The binder, a nanobody, covers a mostly helical surface of a bacterial VapC family toxin from a type II toxin-antitoxin system. Leucines and aromatic rings form a hydrophobic patch there, bordered by polar side chains and a short, charged loop. All structures and binding effects described here are computed, and none has been measured.

The target sequence is: MKPSKSVSSVLDASAILAYLGRESGFERVQAALRAGAAVSTVNLSEAMGKVVEAGFDPVQIASRLTALGLIPHDFTQADALTVAQLRLQTRSLGLALGDRACMALGRRLGLPVLTADRIWQRGSFGVRVVLIR

The starting nanobody is: QVQLQESGGGLVQAGGSLRLSCAASGRTSLILILGWFRQAPGTEREFVAAINLLLNKRYYADSVKGRFTISIDKAKNTVYLQMNSLKPEDTAVYYCAAPDMFAEGPEFQYWGQGTQVTVSS

Modelled complex:
Amino acid sequence: MKPSKSVSSVLDASAILAYLGRESGFERVQAALRAGAAVSTVNLSEAMGKVVEAGFDPVQIASRLTALGLIPHDFTQADALTVAQLRLQTRSLGLALGDRACMALGRRLGLPVLTADRIWQRGSFGVRVVLIR
Amino acid sequence: QVQLQESGGGLVQAGGSLRLSCAASGRTSLILILGWFRQAPGTEREFVAAINLLLNKRYYADSVKGRFTISIDKAKNTVYLQMNSLKPEDTAVYYCAAPDMFAEGPEFQYWGQGTQVTVSS
Repeated sequence: MKPSKSVSSVLDASAILAYLGRESGFERVQAALRAGAAVSTVNLSEAMGKVVEAGFDPVQIASRLTALGLIPHDFTQADALTVAQLRLQTRSLGLALGDRACMALGRRLGLPVLTADRIWQRGSFGVRVVLIR
Repeated sequence: QVQLQESGGGLVQAGGSLRLSCAASGRTSLILILGWFRQAPGTEREFVAAINLLLNKRYYADSVKGRFTISIDKAKNTVYLQMNSLKPEDTAVYYCAAPDMFAEGPEFQYWGQGTQVTVSS
């Protein structure tokens, strides 16, 4: 097994939730986790917020995701500036701060971002976007 | 470990209704999805309906859309399948099932023992 720092993709909250919910395309997220998948702590917070709202323990679920190969990355000052720069490119599409945080991490790591949200295909954000379904 | 127990099956005339229950117990904190499957004699088990508890989404097989409704009572850890406008072809053993988060693939790993539904013409 390769060192724990090896990552091949970045997941947004929708991809994580699709995995947890066994929605269409979750197998691609499972494969991404097995290969090492990064997530911004902003998007981890979004996904775990849904877990909390549904009445489940976010600490337990996050721990299990980490065991499957999810690797959280802190949201940095550089990420914050990239998120700000993306505002003009994304505002007409209604993409939120969390979506831009995922894109910022993808740019910083030089990795594709995986999402279930088709709206991401309607623009160019300086990062490769891969739909899980 | 998770235990699933179905109830509410029985004999009903065509056009009638039944409500099935699936009570979940044990380590339910990681059960984010519950589904219903059915199997008639001489056929393969088929998907009927599922509820994604995390996203509050419901899924139905085409053969039951508009007639069956899945719901949950979280306080009782119980999922229901309300079956209306029943037809003889709905006759089957109905199973409740849930996946294991750590298992590979789309399979459901936890299964109840089943409850018989018989729809007479």

Residues are numbered sequentially along each chain, not by an antibody scheme. Each candidate is made from the working design, the best one so far, and compared with it. Substitutions are always in the binder, and the residues they contact belong to the target.

The first candidate is S29R, in CDR1, where the serine hydrogen-bonds to the target's Q60. Predicted binding stays about the same, and the starting sequence remains the working design. The arginine gives up that bond and only grazes F56 and D57, which suggests the bond is worth little.

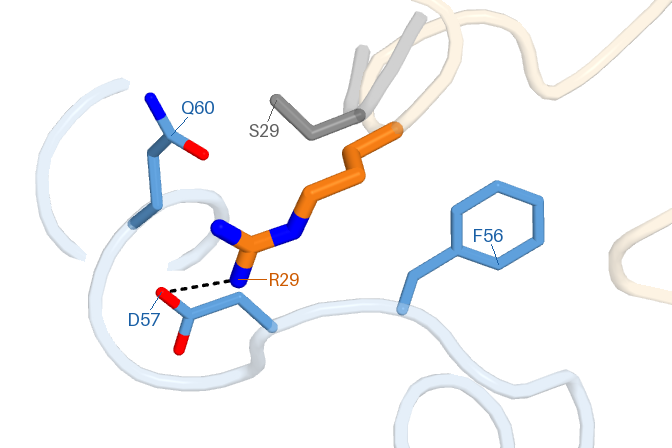
S29R near the target's F56, D57 and Q60, with the old side chain in gray, the new one in orange and target residues in blue. Throughout, dashed lines are the polar contacts of just the one model drawn; the text goes by what most predictions agree on, which may be fewer bonds.

L32V/L54A shortens two leucines: L32 in CDR1 lies against the target's L20 and F56, and L54 in CDR2 against L17, L20 and V51. The pair is computed to be strongly unfavorable and is dropped. The variant cannot be placed reliably on the target, so its contacts are unknown. Removing so much hydrophobic surface from one patch probably loosens the fit, though the two effects are not separated.

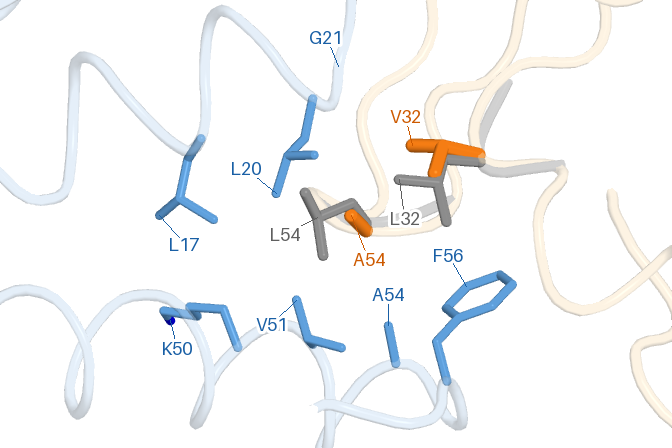
L32V/L54A laid onto the earlier design's pose, with the target's L17, L20, V51 and F56.

In L55V/P106R, the CDR2 leucine rests on the target's L17 and E23, while the CDR3 proline lightly brushes F26 and E27. The candidate is computed to be roughly neutral and is not kept. R106 lies along F26 and E27 and forms a salt bridge with the latter, and the binder's E104 meets Q30. However, V55 makes no lasting contact, and the binder's K57 loses its salt bridge to E23. Gains and losses may cancel.

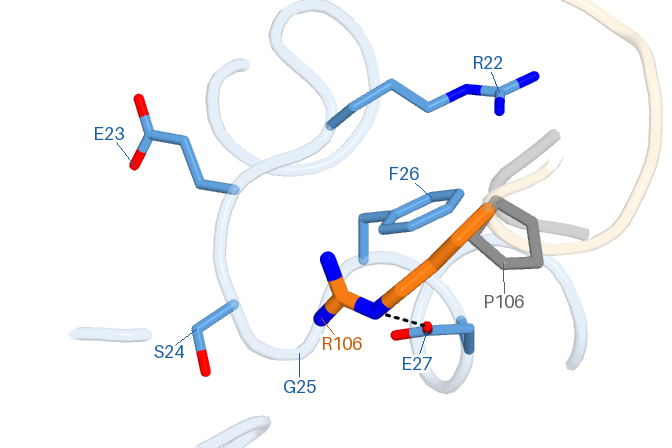
P106R beside the target's R22, F26 and E27.

G105D replaces a CDR3 glycine whose backbone hydrogen-bonds to the target's R22 and Q30. This makes little difference to predicted binding, and the glycine stays. The aspartate holds no steady contact, but the binder's M101 now touches R22, and F102 reaches L20 and I61. The loop seems able to settle differently and make up the loss.

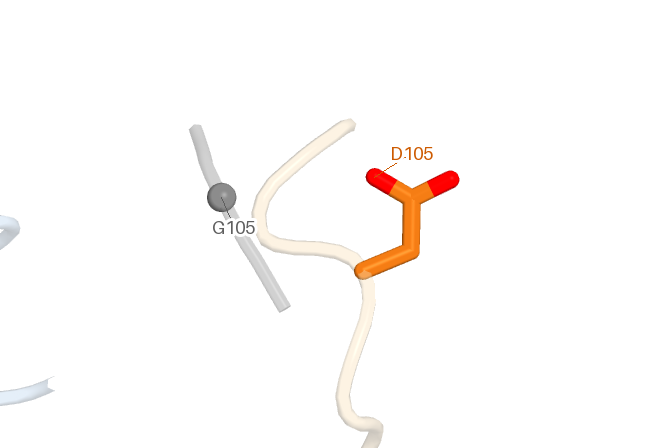
G105D, with the old binder laid onto the new pose and no target residue close enough to draw.

L32V/P106G trims the CDR1 leucine that contacts L20 and F56 and removes the CDR3 proline at the edge of F26 and E27. It is predicted to strengthen binding and becomes the working design. V32 keeps F56, while G106 only skims R22 and F26. The binder's L54 and M101 both gain contact with F56, and M101 also with I61, although S29 loses its bond to Q60 and L30 leaves Q60 and R64.

A smaller side chain at 32 and a freer CDR3 may let the binder settle closer on the hydrophobic patch, but neither substitution can be credited alone. Since valine is tolerated here, L54A is the likelier source of the earlier predicted loss.

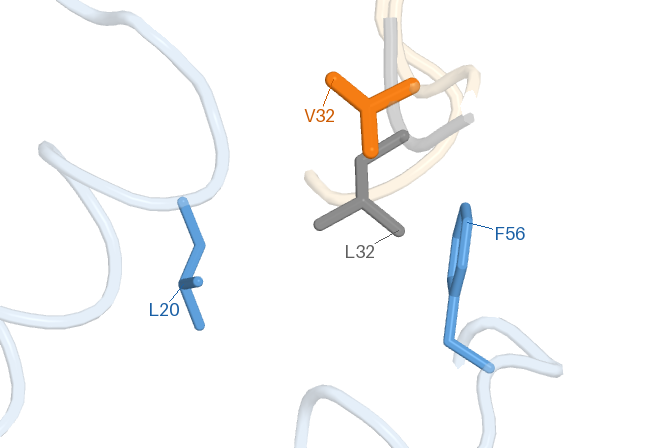
L32V next to the target's L20 and F56.

Next, G105T/G106A gives side chains to two CDR3 glycines, the first bonded through its backbone to the target's R22 and the second in slight contact with R22 and F26. The result is computed to be favorable, and both substitutions are carried forward. T105 keeps the backbone bond, A106 sits against F26, and the backbone of the binder's E104 gains a hydrogen bond to Q30. Replacing glycines may steady the loop, while the alanine methyl gives the aromatic ring a small nonpolar partner.

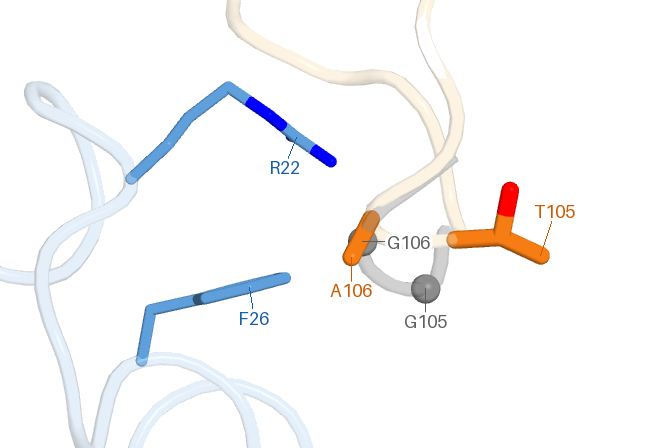
G105T/G106A with the target's R22 and F26.

E104Q removes the charge from the CDR3 residue whose backbone bonds to Q30. It is predicted to weaken binding, so the glutamate is retained. The Q30 bond survives, and the binder's I33 and F102 pick up R22 and L65, respectively. However, M101 loses its backbone bond to R22, and the binder's R27 comes near the target's R64, pairing like charges. These indirect shifts may explain the cost, as might the loss of a negative charge near the target's R34.

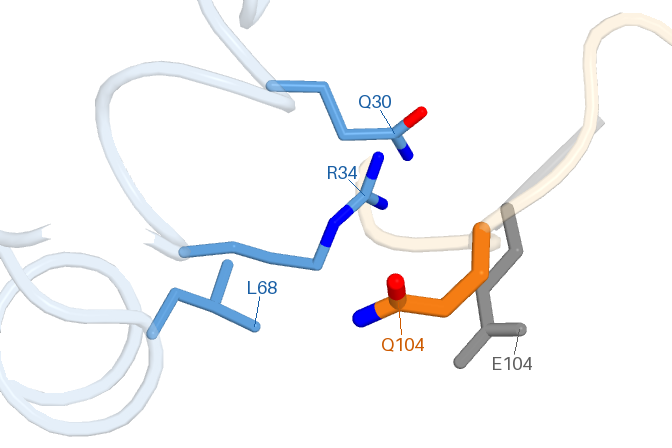
E104Q among the target's Q30, R34 and L68.

V32Y puts a large aromatic ring in CDR1, where the valine in the current model touches the target's R22. The substitution is predicted to weaken binding greatly and is discarded. Y32 lies against F56 and I61, while the binder's M101 loses both and L54 loses F56. New contacts from L30 to Q60 and from I33 and M101 to R22 evidently do not compensate. The ring appears to displace residues that fit the patch better.

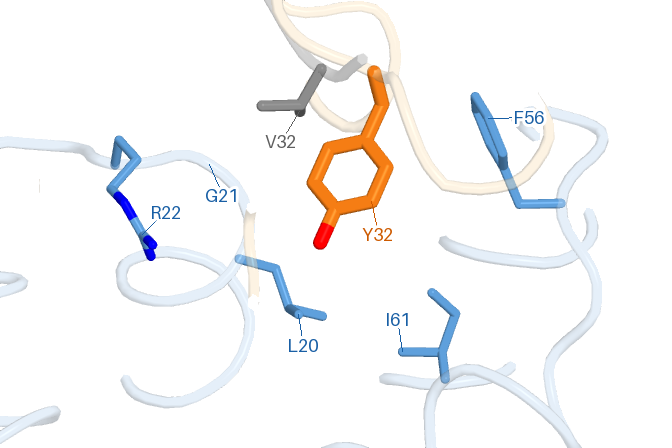
V32Y with the target's L20, R22, F56 and I61.

N52Y/F102Y introduces two tyrosines. N52 in CDR2 hydrogen-bonds to the backbone of the target's G21, and F102 in CDR3 nestles among Y19, L20, R64 and L68. The combination is computed to be highly unfavorable and is not adopted. No dependable binding arrangement emerges. A ring at 52 could crowd the target's loop, or the added hydroxyl at 102 could be buried without a partner, but this pair cannot distinguish the two.

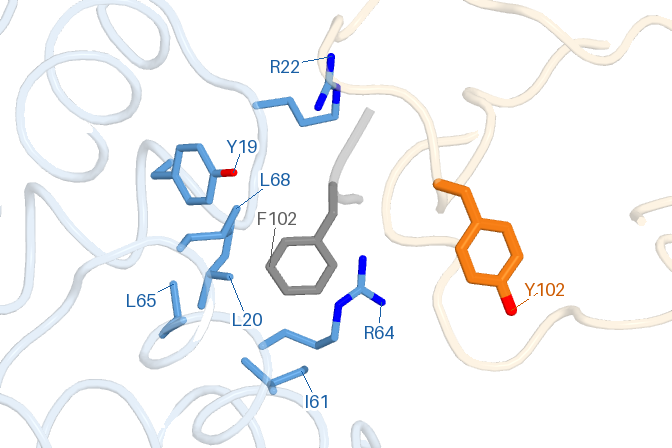
F102Y laid onto the earlier design's pose, with the target's Y19, L20, I61, R64, L65 and L68.

M101L alters a CDR3 methionine that spans the target's L20, F56 and I61 and bonds through its backbone to R22. The change is predicted to weaken binding sharply, and the methionine stays. Of those contacts, leucine keeps only L20. The binder's L54 also loses F56, F102 loses Y19, and A103 loses its backbone bond to R22, while I33 and N52 gain contact with R22 and G21. Although equally suited to a nonpolar site, branched leucine probably lacks the reach and flexibility needed here.

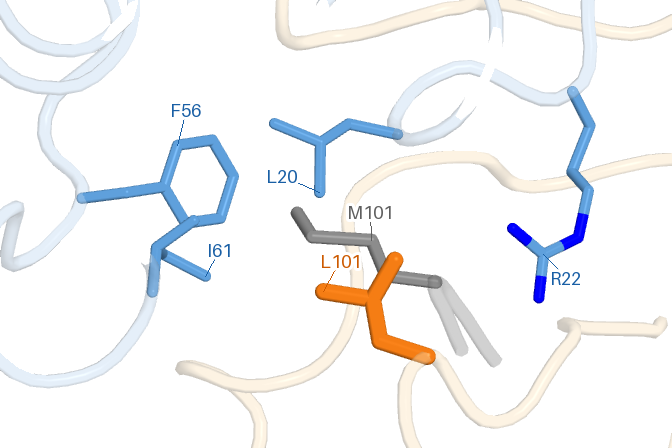
M101L against the target's L20, R22, F56 and I61.

With S29D, an acid replaces the CDR1 serine, which by now only grazes F56 and Q60. Predicted binding is essentially unchanged, and the working design stands. D29 forms a hydrogen bond to Q60, but a bond at the rim probably gains little over the bonds both groups can make with water.

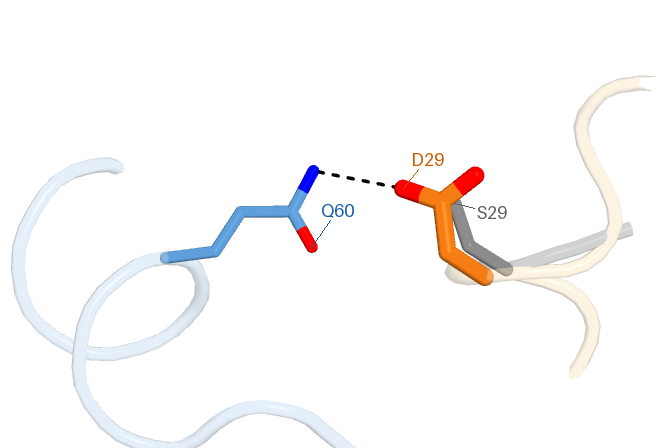
S29D facing the target's Q60.

P99L exchanges a CDR3 proline that rests against the target's R22. It is computed to be favorable and joins the working design. Leucine keeps that contact and the binder's F102 gains L65, although D100 and T105 lose their backbone bonds to R22. Leucine may suit the nonpolar stem of the arginine, and releasing the proline's constraint may seat F102 better. The contacts alone do not fully explain the gain.

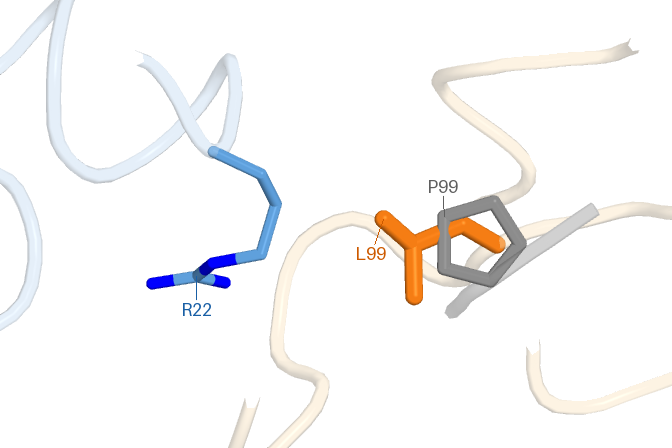
P99L alongside the target's R22.

S29T/V32Y changes two CDR1 residues that make only faint contact in this model, S29 with F56 and Q60, and V32 with L20, G21, R22 and F56. The pair is computed to be very unfavorable and is set aside. T29 remains as peripheral as the serine, whereas Y32 presses against all of the valine's neighbors. The binder's L30 gains Q60, but L99 loses R22. Given the earlier result for V32Y alone, crowding by the tyrosine is the likely cause, even though it touches more of the target.

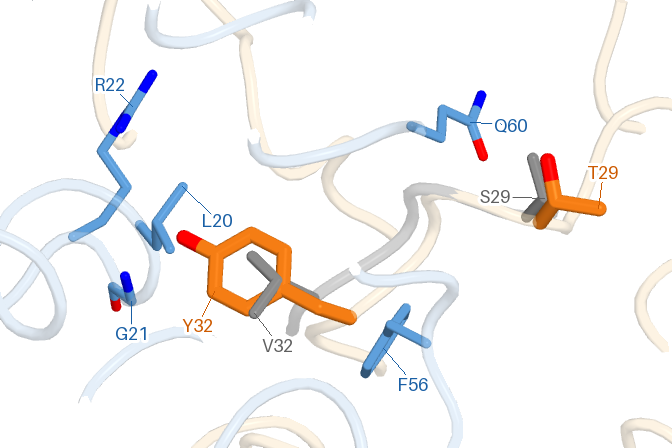
S29T/V32Y with the target's L20, G21, R22, F56 and Q60.

M101L is tried again, now with L99 in place and the methionine still contacting L20, F56, I61 and, through its backbone, R22. It is predicted to weaken binding, less severely than before, and is not kept. Leucine reaches L20 and F56 this time but misses I61 and the R22 bond. The same losses in both backgrounds support the idea that methionine's shape matters.

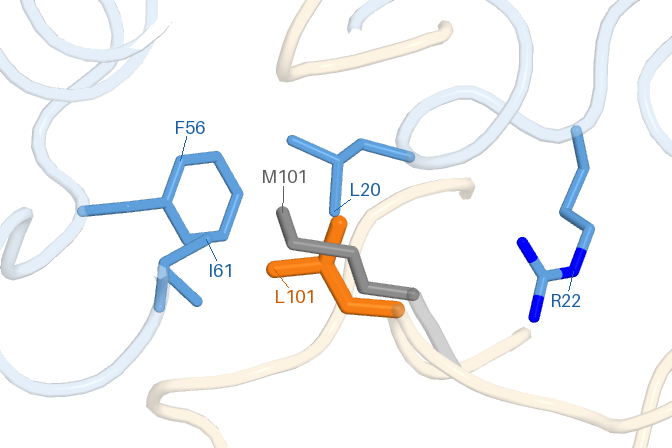
M101L in the L99 background, with the target's L20, R22, F56 and I61.

L53I/A103Q combines a change to the CDR2 leucine lying on the target's F56 with one to the CDR3 alanine whose backbone bonds to R22. The computed effect is about neutral, and neither is carried forward. Both contacts persist, though the binder's E104 loses its backbone bond to Q30. Isoleucine appears to offer a similar nonpolar surface, and a backbone bond need not depend on the side chain.

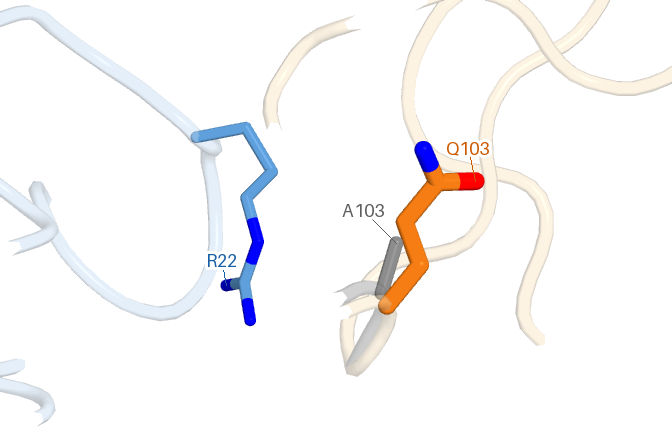
A103Q near the target's R22.

N52H places an imidazole ring in CDR2, where the asparagine bonds to the backbone of G21. Predicted binding hardly moves, so the asparagine remains. Histidine preserves the bond and also leans on G21, while the binder's L54 loses F56 and K57 loses its salt bridge to E23. A modest ring that can hydrogen-bond seems to fit, with its added contact perhaps offset by those losses.

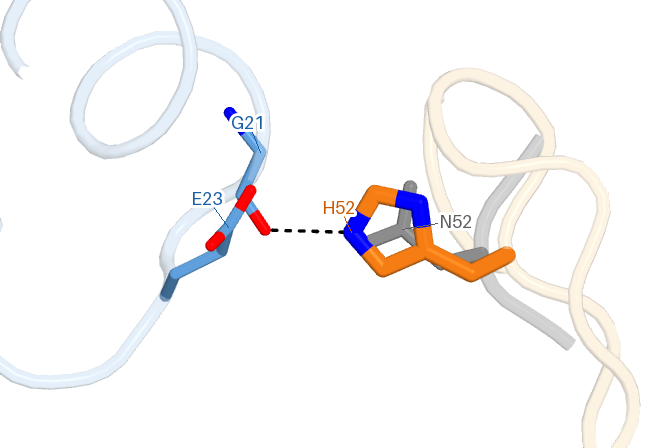
N52H by the target's G21 and E23.

S29R/Y59F involves the CDR1 serine at the fringe of F56 and Q60, and a CDR2 tyrosine that now only brushes E23. The candidate is computed to be neither favorable nor unfavorable to any clear degree, and is left behind. R29 skims F56, F59 has no persistent partner, and the binder's F102 loses L65. Both substituted positions appear to contribute little.

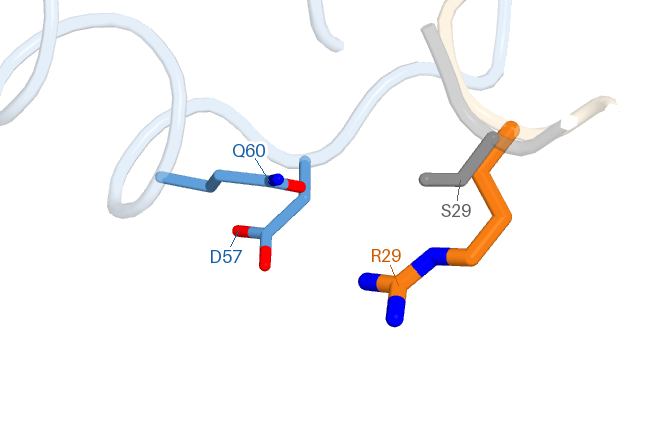
S29R with the target's D57 and Q60.

E104Y replaces the CDR3 glutamate, which in the working design bonds to Q30 through its backbone and forms a salt bridge with R34. Predicted binding is about level, and the glutamate is kept. Tyrosine retains the backbone bond and trades the salt bridge for side-chain contact with Q30. That contact may supply compensation that glutamine lacked, so a negative charge does not appear essential.

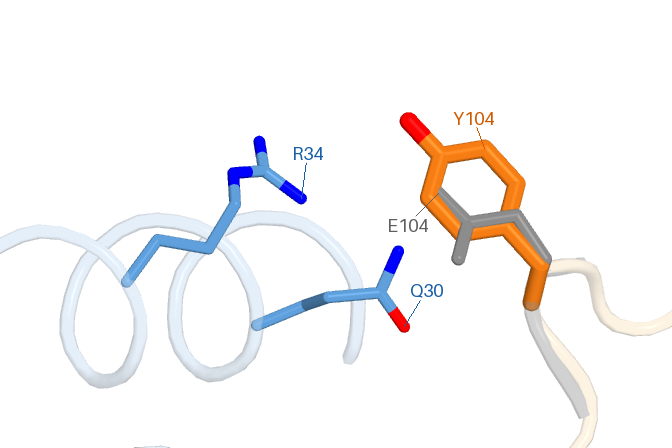
E104Y with the target's Q30 and R34.

The best design overall carries L32V/P99L/G105T/P106A, with position 106 reached by way of glycine. Together these substitutions are predicted to strengthen binding greatly relative to the start, and the interface is modelled with confidence.

Its sequence is: QVQLQESGGGLVQAGGSLRLSCAASGRTSLIVILGWFRQAPGTEREFVAAINLLLNKRYYADSVKGRFTISIDKAKNTVYLQMNSLKPEDTAVYYCAALDMFAETAEFQYWGQGTQVTVSS

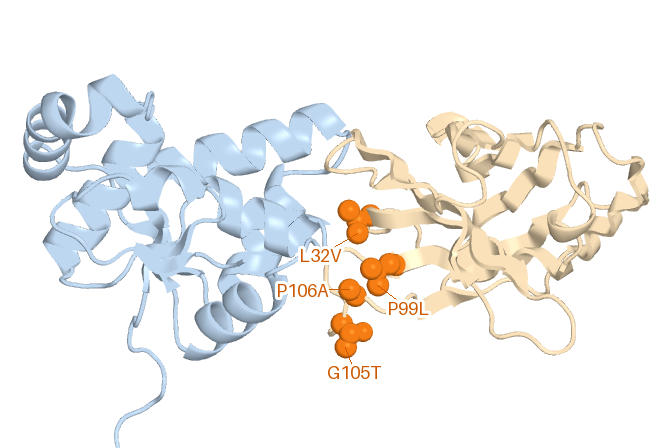
The whole final complex, with the target in pale blue, the binder in pale orange and the side chains that differ from the start as orange spheres.

For this target, the predictions favor well-fitted hydrophobic side chains on the patch around L20, F56 and I61. The binder's M101 is the best-supported choice, with its long, flexible side chain preferred to leucine in both backgrounds. L54 covers the target's L17, L20, V51 and F56, and F102 sits among Y19, L20, I61, R64, L65 and L68. Both look worth keeping, although each was changed only in a pair. Position 32 does best with a small hydrophobic residue, while 53 accepts leucine or isoleucine.

Around that core, the predictions favor leucine at binder position 99 against the target's R22, and T105 with A106 near F26. Backbone bonds from M101 and A103 to R22 and from E104 to Q30 accompany a bond to G21 that either asparagine or histidine at 52 can supply. Glutamate and tyrosine serve about equally at 104, and polar changes at the rim positions 29 and 59 offer little. The substitutions to avoid, on these predictions, are V32Y, M101L, E104Q and the pairs L32V/L54A and N52Y/F102Y. An added contact seems to help only if it leaves the hydrophobic core seated.